# Side-chain requirements of a minibinder for YlaC

The target was the RNA polymerase sigma factor YlaC.

Target sequence: MKHRDSIEDLYRQYYQEILNYLFRRTHHLETAKDLAQDTFVKALNGLASFRGHSSIRTWLYTIAHHTFINWYRRDVKYQFTEISKNEGLTQTTYDQPEQYLSRTVKSETLRQELLKLKDQHQSVLILREFQELSYEEIAEILGWSLSKVNTTLHRARLELKKNMTKSREEERI

Starting minibinder: MTKEELLEKLAEALQRATPPDEFYENINPLYAKAIYQRGRAMGLSAEEILEKFIRAVDEARAARRARGSTDVSELLDEIVRRFDA

Structure prediction before any mutation:
């Protein structure tokens, strides 16, 4: 096991993609920042237990995923609401505004339809399609077999396609 | 002292030992939280955590000065290592 990597190196290299993942899950920038910081605190305290993982990157996503799940079950479930989705779009302090704002109306519709999916479908789609992780990496992050990753991703894509098709029909008037 | 007061004191000690730039302003609170959690896992009181941490910082800075190093990542790693000892 290599112990060269400091938490500073991990933060410099991975903070933005972890923040982007958490933002895609929470749709609220300040919450995503809080969860990203929690992720790196856990990483700092857990570096000695990093063993047998395929990569440090995958390990960080595992921590981020569990940090998100714990937050969601504790804080969002009791609020009964998805209202924070729009509020998160107005706070981008780390990114260039045009980079954030260059996402099309189609991207906003996609994001809204992703949020309607159950957790397992959201997780696998975001990890695969936006974070571009391999099936093997996703299996490690989620604690699934490769077969479950493949099957769940297939079902999630079909469900998203159905939801996107319904959304277009509603916009047609 | 309260958890919040301890975290503030830990972060202040780190800020004095690290460059006054935005990167360390962002990462020092992360280290403070990690040190707090390590100290609590050892069964230390807030006061014991602060005392042990200040000693680790002072010793790490002295050792770094003796080596003539300016490497901040090395300093931060050594602080954590000495705190754990």
């Amino acid at each position: 096991m290599k112990h060269r990597d400091s938490i500073e190196d991990l933060y410099r290299q991975y903070y933005q993609e972890i923040l982007n993942y958490l933002f895609r899950r929470t749709h609220h920038l300040e919450t995503a920042k809080d969860l990203a910081q929690d992720t790196f605190v856990k990483a700092l305290n857990g570096l000695a237990s990093f063993r047998g993982h395929s990569s440090i990157r995958t390990w960080l996503y595992t921590i981020a995923h569990h940090t998100f799940i714990n937050w969601y079950r504790r804080d969002v479930k009791y609020q009964f609401t998805e209202i924070s989705k729009n509020e998160g779009l107005t706070q981008t302090t780390y990114d260039q505004p045009e980079q954030y704002l260059s996402r099309t109306v189609k991207s906003e519709t996609l994001r809204q339809e992703l949020l309607k999916l159950k957790d397992q479908h959201q997780s696998v789609l975001i990890l695969r399609e936006f974070q571009e992780l391999s099936y093997e990496e996703i299996a490690e992050i989620l604690g699934w077999s490769l077969s479950k990753v493949n099957t769940t991703l297939h079902r999630a894509r079909l469900e998203l396609k159905k939801n996107m098709t319904k959304s277009r029909e509603e916009e047609r008037i | 002292m309260t958890k919040e007061e301890l975290l503030e004191k830990l972060a202040e000690a780190l800020q004095r030992a690290t460059p006054p730039d935005e990167f360390y302003e962002n990462i020092n609170p992360l280290y403070a939280k990690a040190i707090y959690q390590r100290g609590r896992a050892m069964g230390l009181s807030a006061e014991e955590i602060l005392e042990k941490f200040i000693r680790a910082v002072d010793e790490a800075r002295a050792a770094r000065r003796a080596r003539g190093s300016t490497d901040v990542s090395e300093l931060l790693d050594e602080i954590v290592r000495r705190f754990d000892a």

All structures and outcomes described here were computed predictions, and no affinity was measured.

## 1. S73E

In the starting design, S73 on binder helix 4 formed a hydrogen bond with target S6. The S73E candidate ranked far worse, and the starting design remained the current lead. The candidate could not be placed reliably on the target. Glutamate may have been too long to preserve the hydrogen bond, and its charge may have been repelled by nearby target E8.

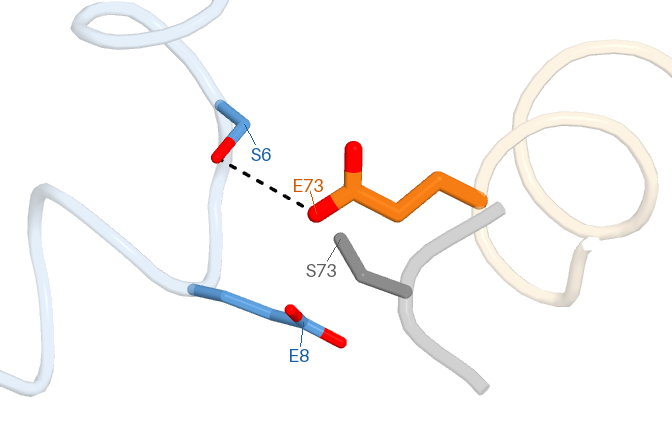
S73E beside target S6 and E8, with the old side chain in gray, the new one in orange and target residues in blue. These views use one predicted model apiece and draw its polar contacts as dashes; only those that persist from model to model count as bonds in the text.

## 2. I27L/K33A/R38F

Three mutations were combined on binder helix 2, where I27 lay against target I7, E8 and Y11, K33 rested on target V41, and R38 hydrogen-bonded to target N45 and the backbone of L44. The candidate underperformed the current lead in silico and was dropped. Its binding mode was uncertain. Altered branching at 27, truncation at 33 and the loss of hydrogen-bond donors at 38 could each have contributed.

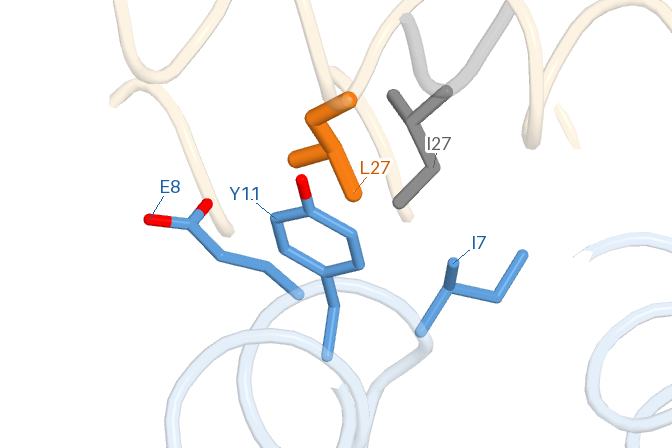
I27L with target I7, E8 and Y11.

## 3. L30Y

Binder L30, on helix 2, sat against a hydrophobic patch formed by target Y11, F40 and V41. With tyrosine in its place, the candidate was predicted to bind much more weakly, so leucine stayed. No dependable model of the complex emerged. The patch probably accommodated a compact aliphatic side chain more readily than a larger, rigid ring bearing a hydroxyl.

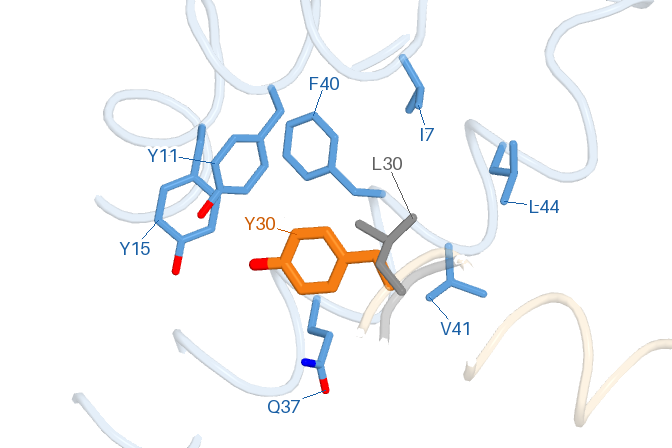
L30Y among target I7, Y11, Y15, Q37, F40, V41 and L44.

## 4. F23Q

F23Q removed an aromatic ring on binder helix 2 that contacted target E8, Y11 and R12. It scored below the current lead and was not kept. Although the bound arrangement was unresolved, glutamine was plausibly a poorer partner than a flat, nonpolar ring for the tyrosine and the aliphatic stems of the two charged residues.

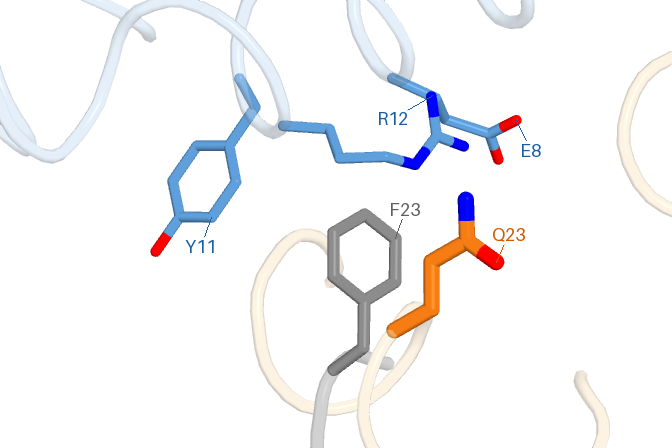
F23Q with target E8, Y11 and R12.

## 5. E25L/I54T/R64Q

This candidate altered E25 on binder helix 2, and I54 and R64 on helix 3, none of which consistently touched the target. It outperformed the starting design in silico and became the current lead. The new residues made no steady contact either, so contacts did not explain the gain, and no single mutation could be credited.

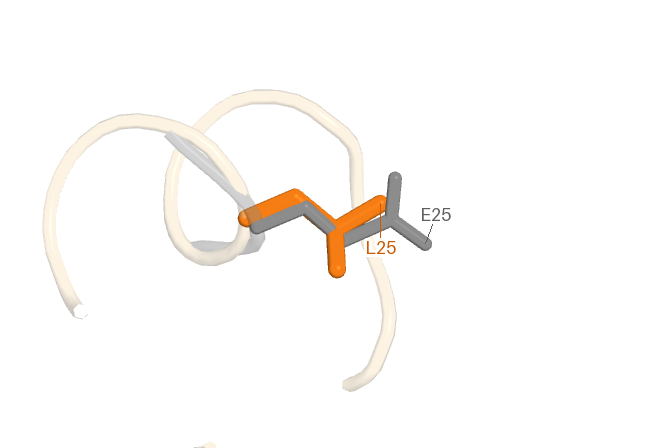
E25L, with no target residue close enough to be drawn.

## 6. L76R

On binder helix 4, L76 leaned against target E8. L76R was predicted to diminish binding greatly and was discarded. Arginine might in principle have paired with the glutamate, but no credible bound position was found. The site may have depended on leucine's nonpolar packing, which an opposite charge alone could not replace.

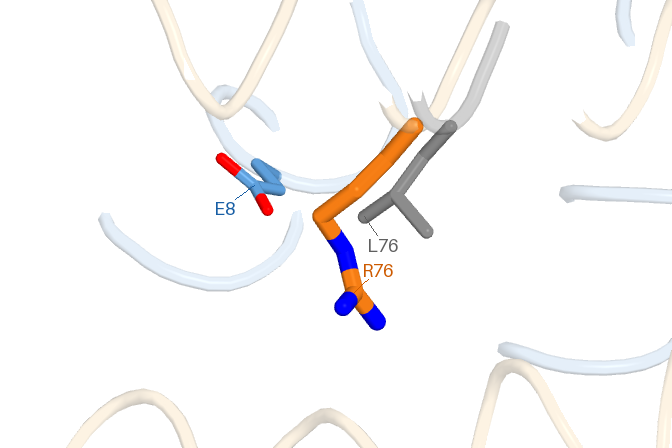
L76R beside target E8.

## 7. R65A

Binder R65, on helix 3, had no persistent partner on the target. Its replacement by alanine ranked better, and R65A joined the current lead. A65 also lacked steady target contacts, which suggested an indirect effect, perhaps through alanine's preference for helices or a change in surface charge.

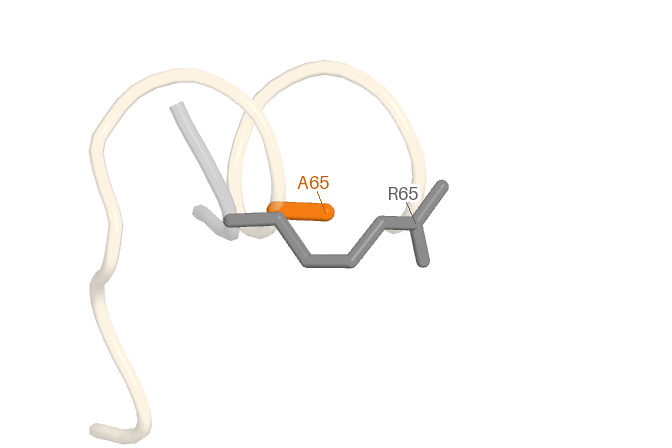
R65A, with no target residue near enough to appear.

## 8. L30T/K33V/L76R

Three binder residues changed together. In the current lead, L30 contacted target Y11, F40, V41 and L44, K33 lay on target V41 and formed a salt bridge with D38, and L76 grazed target E8. The candidate scored far below the current lead and was set aside. Its position on the target was indeterminate. Threonine offered less hydrophobic surface and valine could not form the salt bridge, but L76R had already caused a large drop alone, so the cost of the other two was unknown.

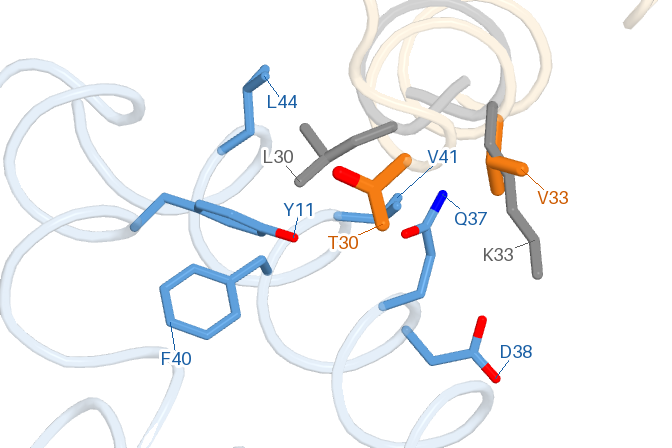
L30T/K33V laid onto the earlier design's pose, with target Y11, Q37, D38, F40, V41 and L44.

## 9. F23E

F23E put a carboxylate where the binder's phenyl ring met target E8, Y11 and R12. Predicted binding was much weaker, and phenylalanine was retained. E23 formed a salt bridge with target R12, which apparently did not compensate for the lost packing. Both polar replacements thus pointed to a need for the ring, and repulsion from target E8 may explain the larger penalty for glutamate.

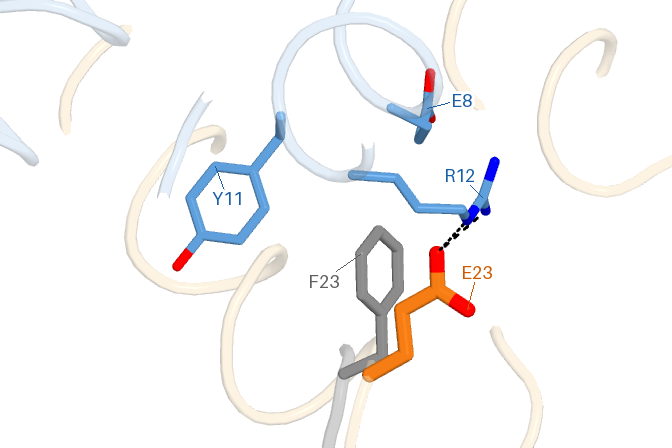
F23E with target E8, Y11 and R12.

## 10. P29R

Binder P29 lay within helix 2 and only brushed target Q37. P29R was predicted to boost binding and was carried into the current lead. R29 made equally marginal contact, but binder K33 now packed against target Q37. Because proline disrupts helical hydrogen bonding, its removal may have let the helix settle more favorably, whether or not arginine itself mattered.

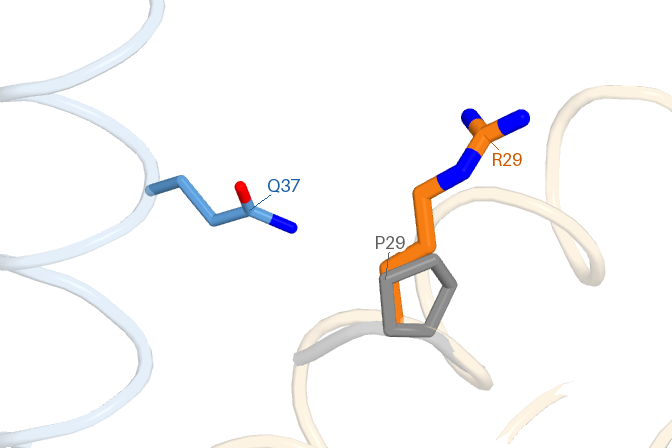
P29R near target Q37.

## 11. Q37M

The binder's own Q37, on helix 2, hydrogen-bonded to target N45. Q37M ranked level with the current lead and was not adopted. Methionine gave up the bond and made only glancing contact with target V41 and N45. That bond therefore seemed dispensable, possibly because binder R38 could also engage N45.

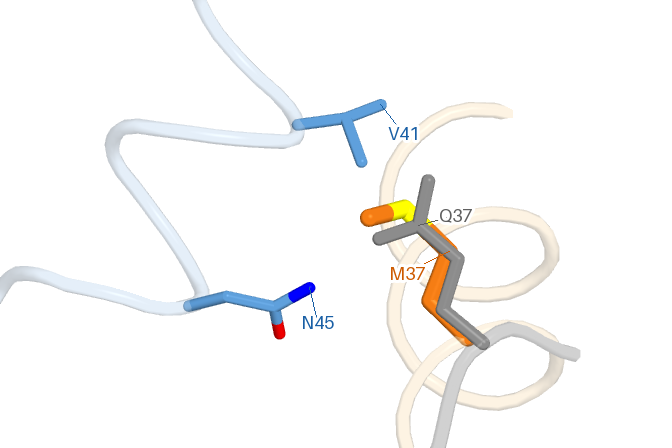
Binder Q37M with target V41 and N45.

## 12. T54I

T54I restored the original residue on binder helix 3, where threonine had no regular target contact. The ranking was essentially unchanged, and T54 stayed. Isoleucine likewise did not engage the target. The gain in candidate 5 therefore more likely came from E25L, R64Q or both, although the background had since changed.

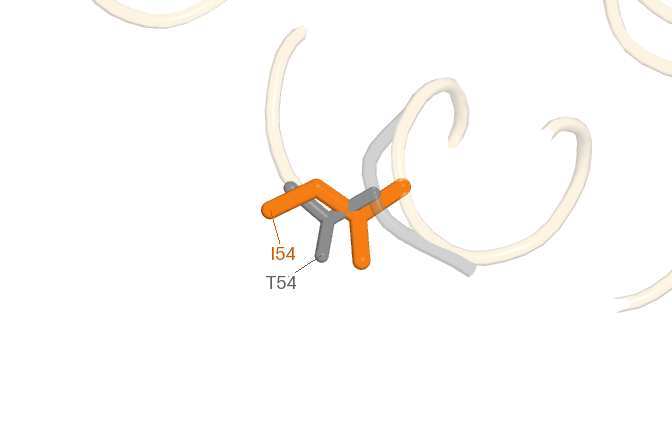
T54I, with no target residue within drawing range.

## 13. L76D

Aspartate replaced binder L76, which rested against target E8. This candidate underperformed the current lead by a wide margin in silico and was rejected. It yielded no trustworthy bound structure. Repulsion from E8 was possible, but arginine had also fared badly, so the likelier common cause was a charged group at a site suited to nonpolar packing.

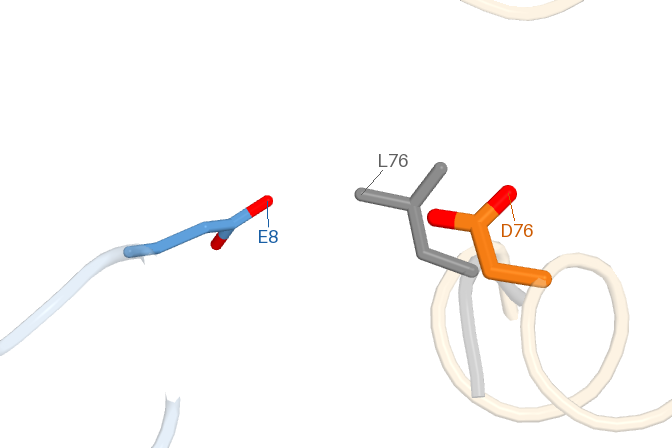
L76D beside target E8.

## 14. I27V

I27V shortened by one carbon a side chain on binder helix 2 that touched target E8 and Y11. The candidate was predicted to bind more weakly, leaving the current lead in place. V27 still reached E8 but no longer Y11. Binder Y31 also lost its hydrogen bond to target E8, and binder K33 its packing on target Q37. Isoleucine's extra reach probably helped to seat the whole helix.

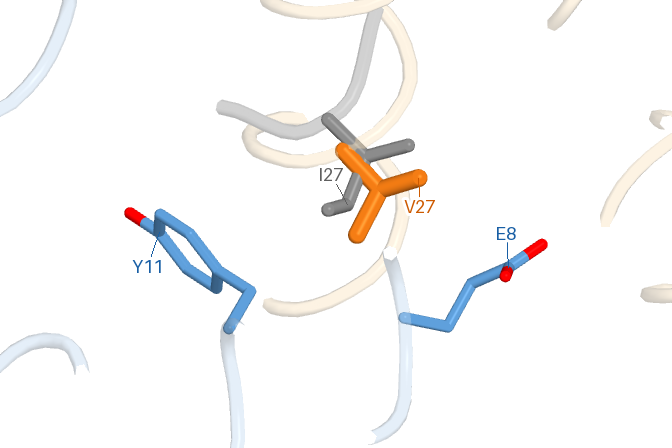
I27V with target E8 and Y11.

## 15. D71S

Binder D71 occupied a loop and made no sustained contact with the target. D71S scored on a par with the current lead and was not carried forward. Serine found no steady partner either, suggesting that the charge here mattered little.

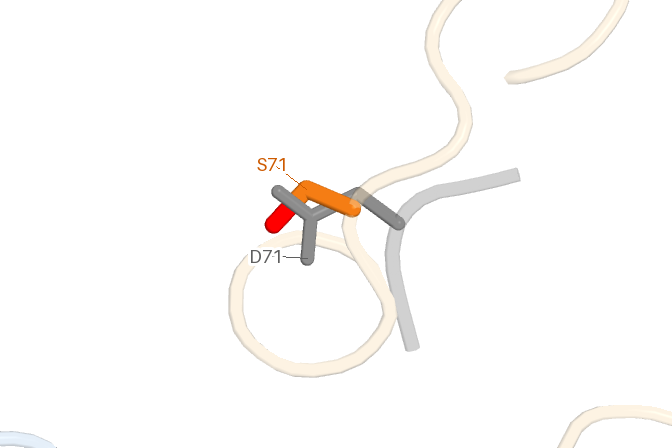
D71S, with no target residue close enough to be shown.

## 16. L76Y

L76Y introduced an aromatic ring where the binder's leucine met target E8. Predicted binding was about the same, and the current lead kept leucine. Tyrosine preserved the packing on E8. Set beside arginine and aspartate, this implied that the position needed a sizeable, uncharged side chain but tolerated different shapes.

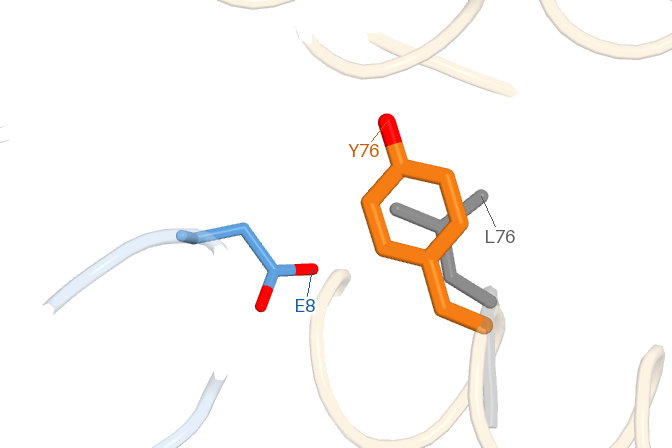
L76Y beside target E8.

## 17. Y24K

Binder Y24, on helix 2, made only light contact with target E8 and R12. Y24K ranked far worse than the current lead and was not retained. The complex could not be modelled with confidence, and tyrosine's sparse contacts did not account for so large a drop. The ring may have supported the binder's own fold, or lysine may have been repelled by target R12.

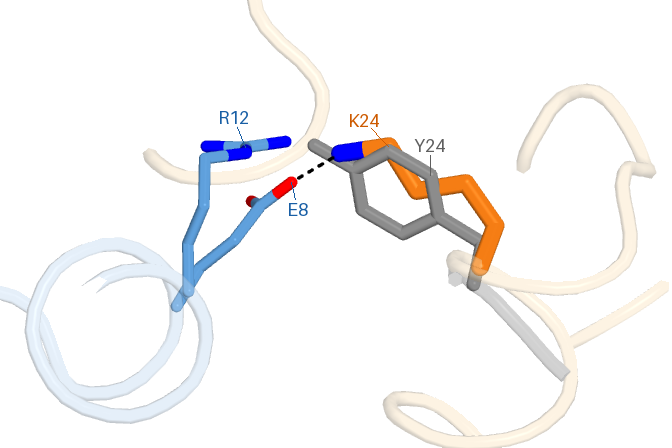
Y24K with target E8 and R12.

## The final design and the preferences of YlaC

The best design was candidate 10, which carried E25L/P29R/I54T/R64Q/R65A and ranked far better than the starting design.

Final sequence: MTKEELLEKLAEALQRATPPDEFYLNINRLYAKAIYQRGRAMGLSAEEILEKFTRAVDEARAAQAARGSTDVSELLDEIVRRFDA

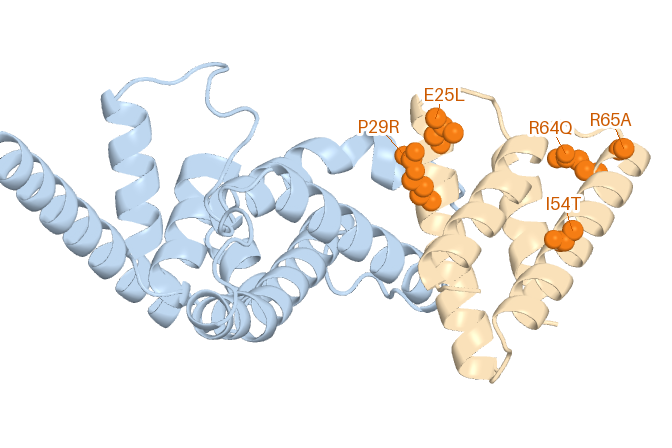
The final complex, with the target in pale blue, the binder in pale orange and side chains that differ from the start as orange spheres.

Binder helix 2 carried most of the modelled interface. F23, N26 and I27 gathered around target Y11, while L30 covered target Y11, Q37, F40 and V41. Binder Y31 packed against target I7 and L44 and hydrogen-bonded to E8, and binder A34 also met L44. Binder K33 lay along target Q37 and V41, with a hydrogen bond to the former and a salt bridge to target D38. Binder Q37 and R38 both hydrogen-bonded to target N45. The individual importance of binder N26, Y31, K33, A34 and R38 was not tested.

On the binder, the predictions favored aromatic residues at 23 and 24, isoleucine at 27, leucine at 30, serine over glutamate at 73, and a large uncharged residue such as leucine or tyrosine at 76. Position 37 accepted either glutamine or methionine. They disfavored shortening residue 27, enlarging residue 30 to tyrosine, and trading packing side chains for charged ones, even with an opposite charge nearby on the target. Every predicted gain came from positions with little or no target contact, which favored preserving the largely nonpolar binding face while refining the helices that support it.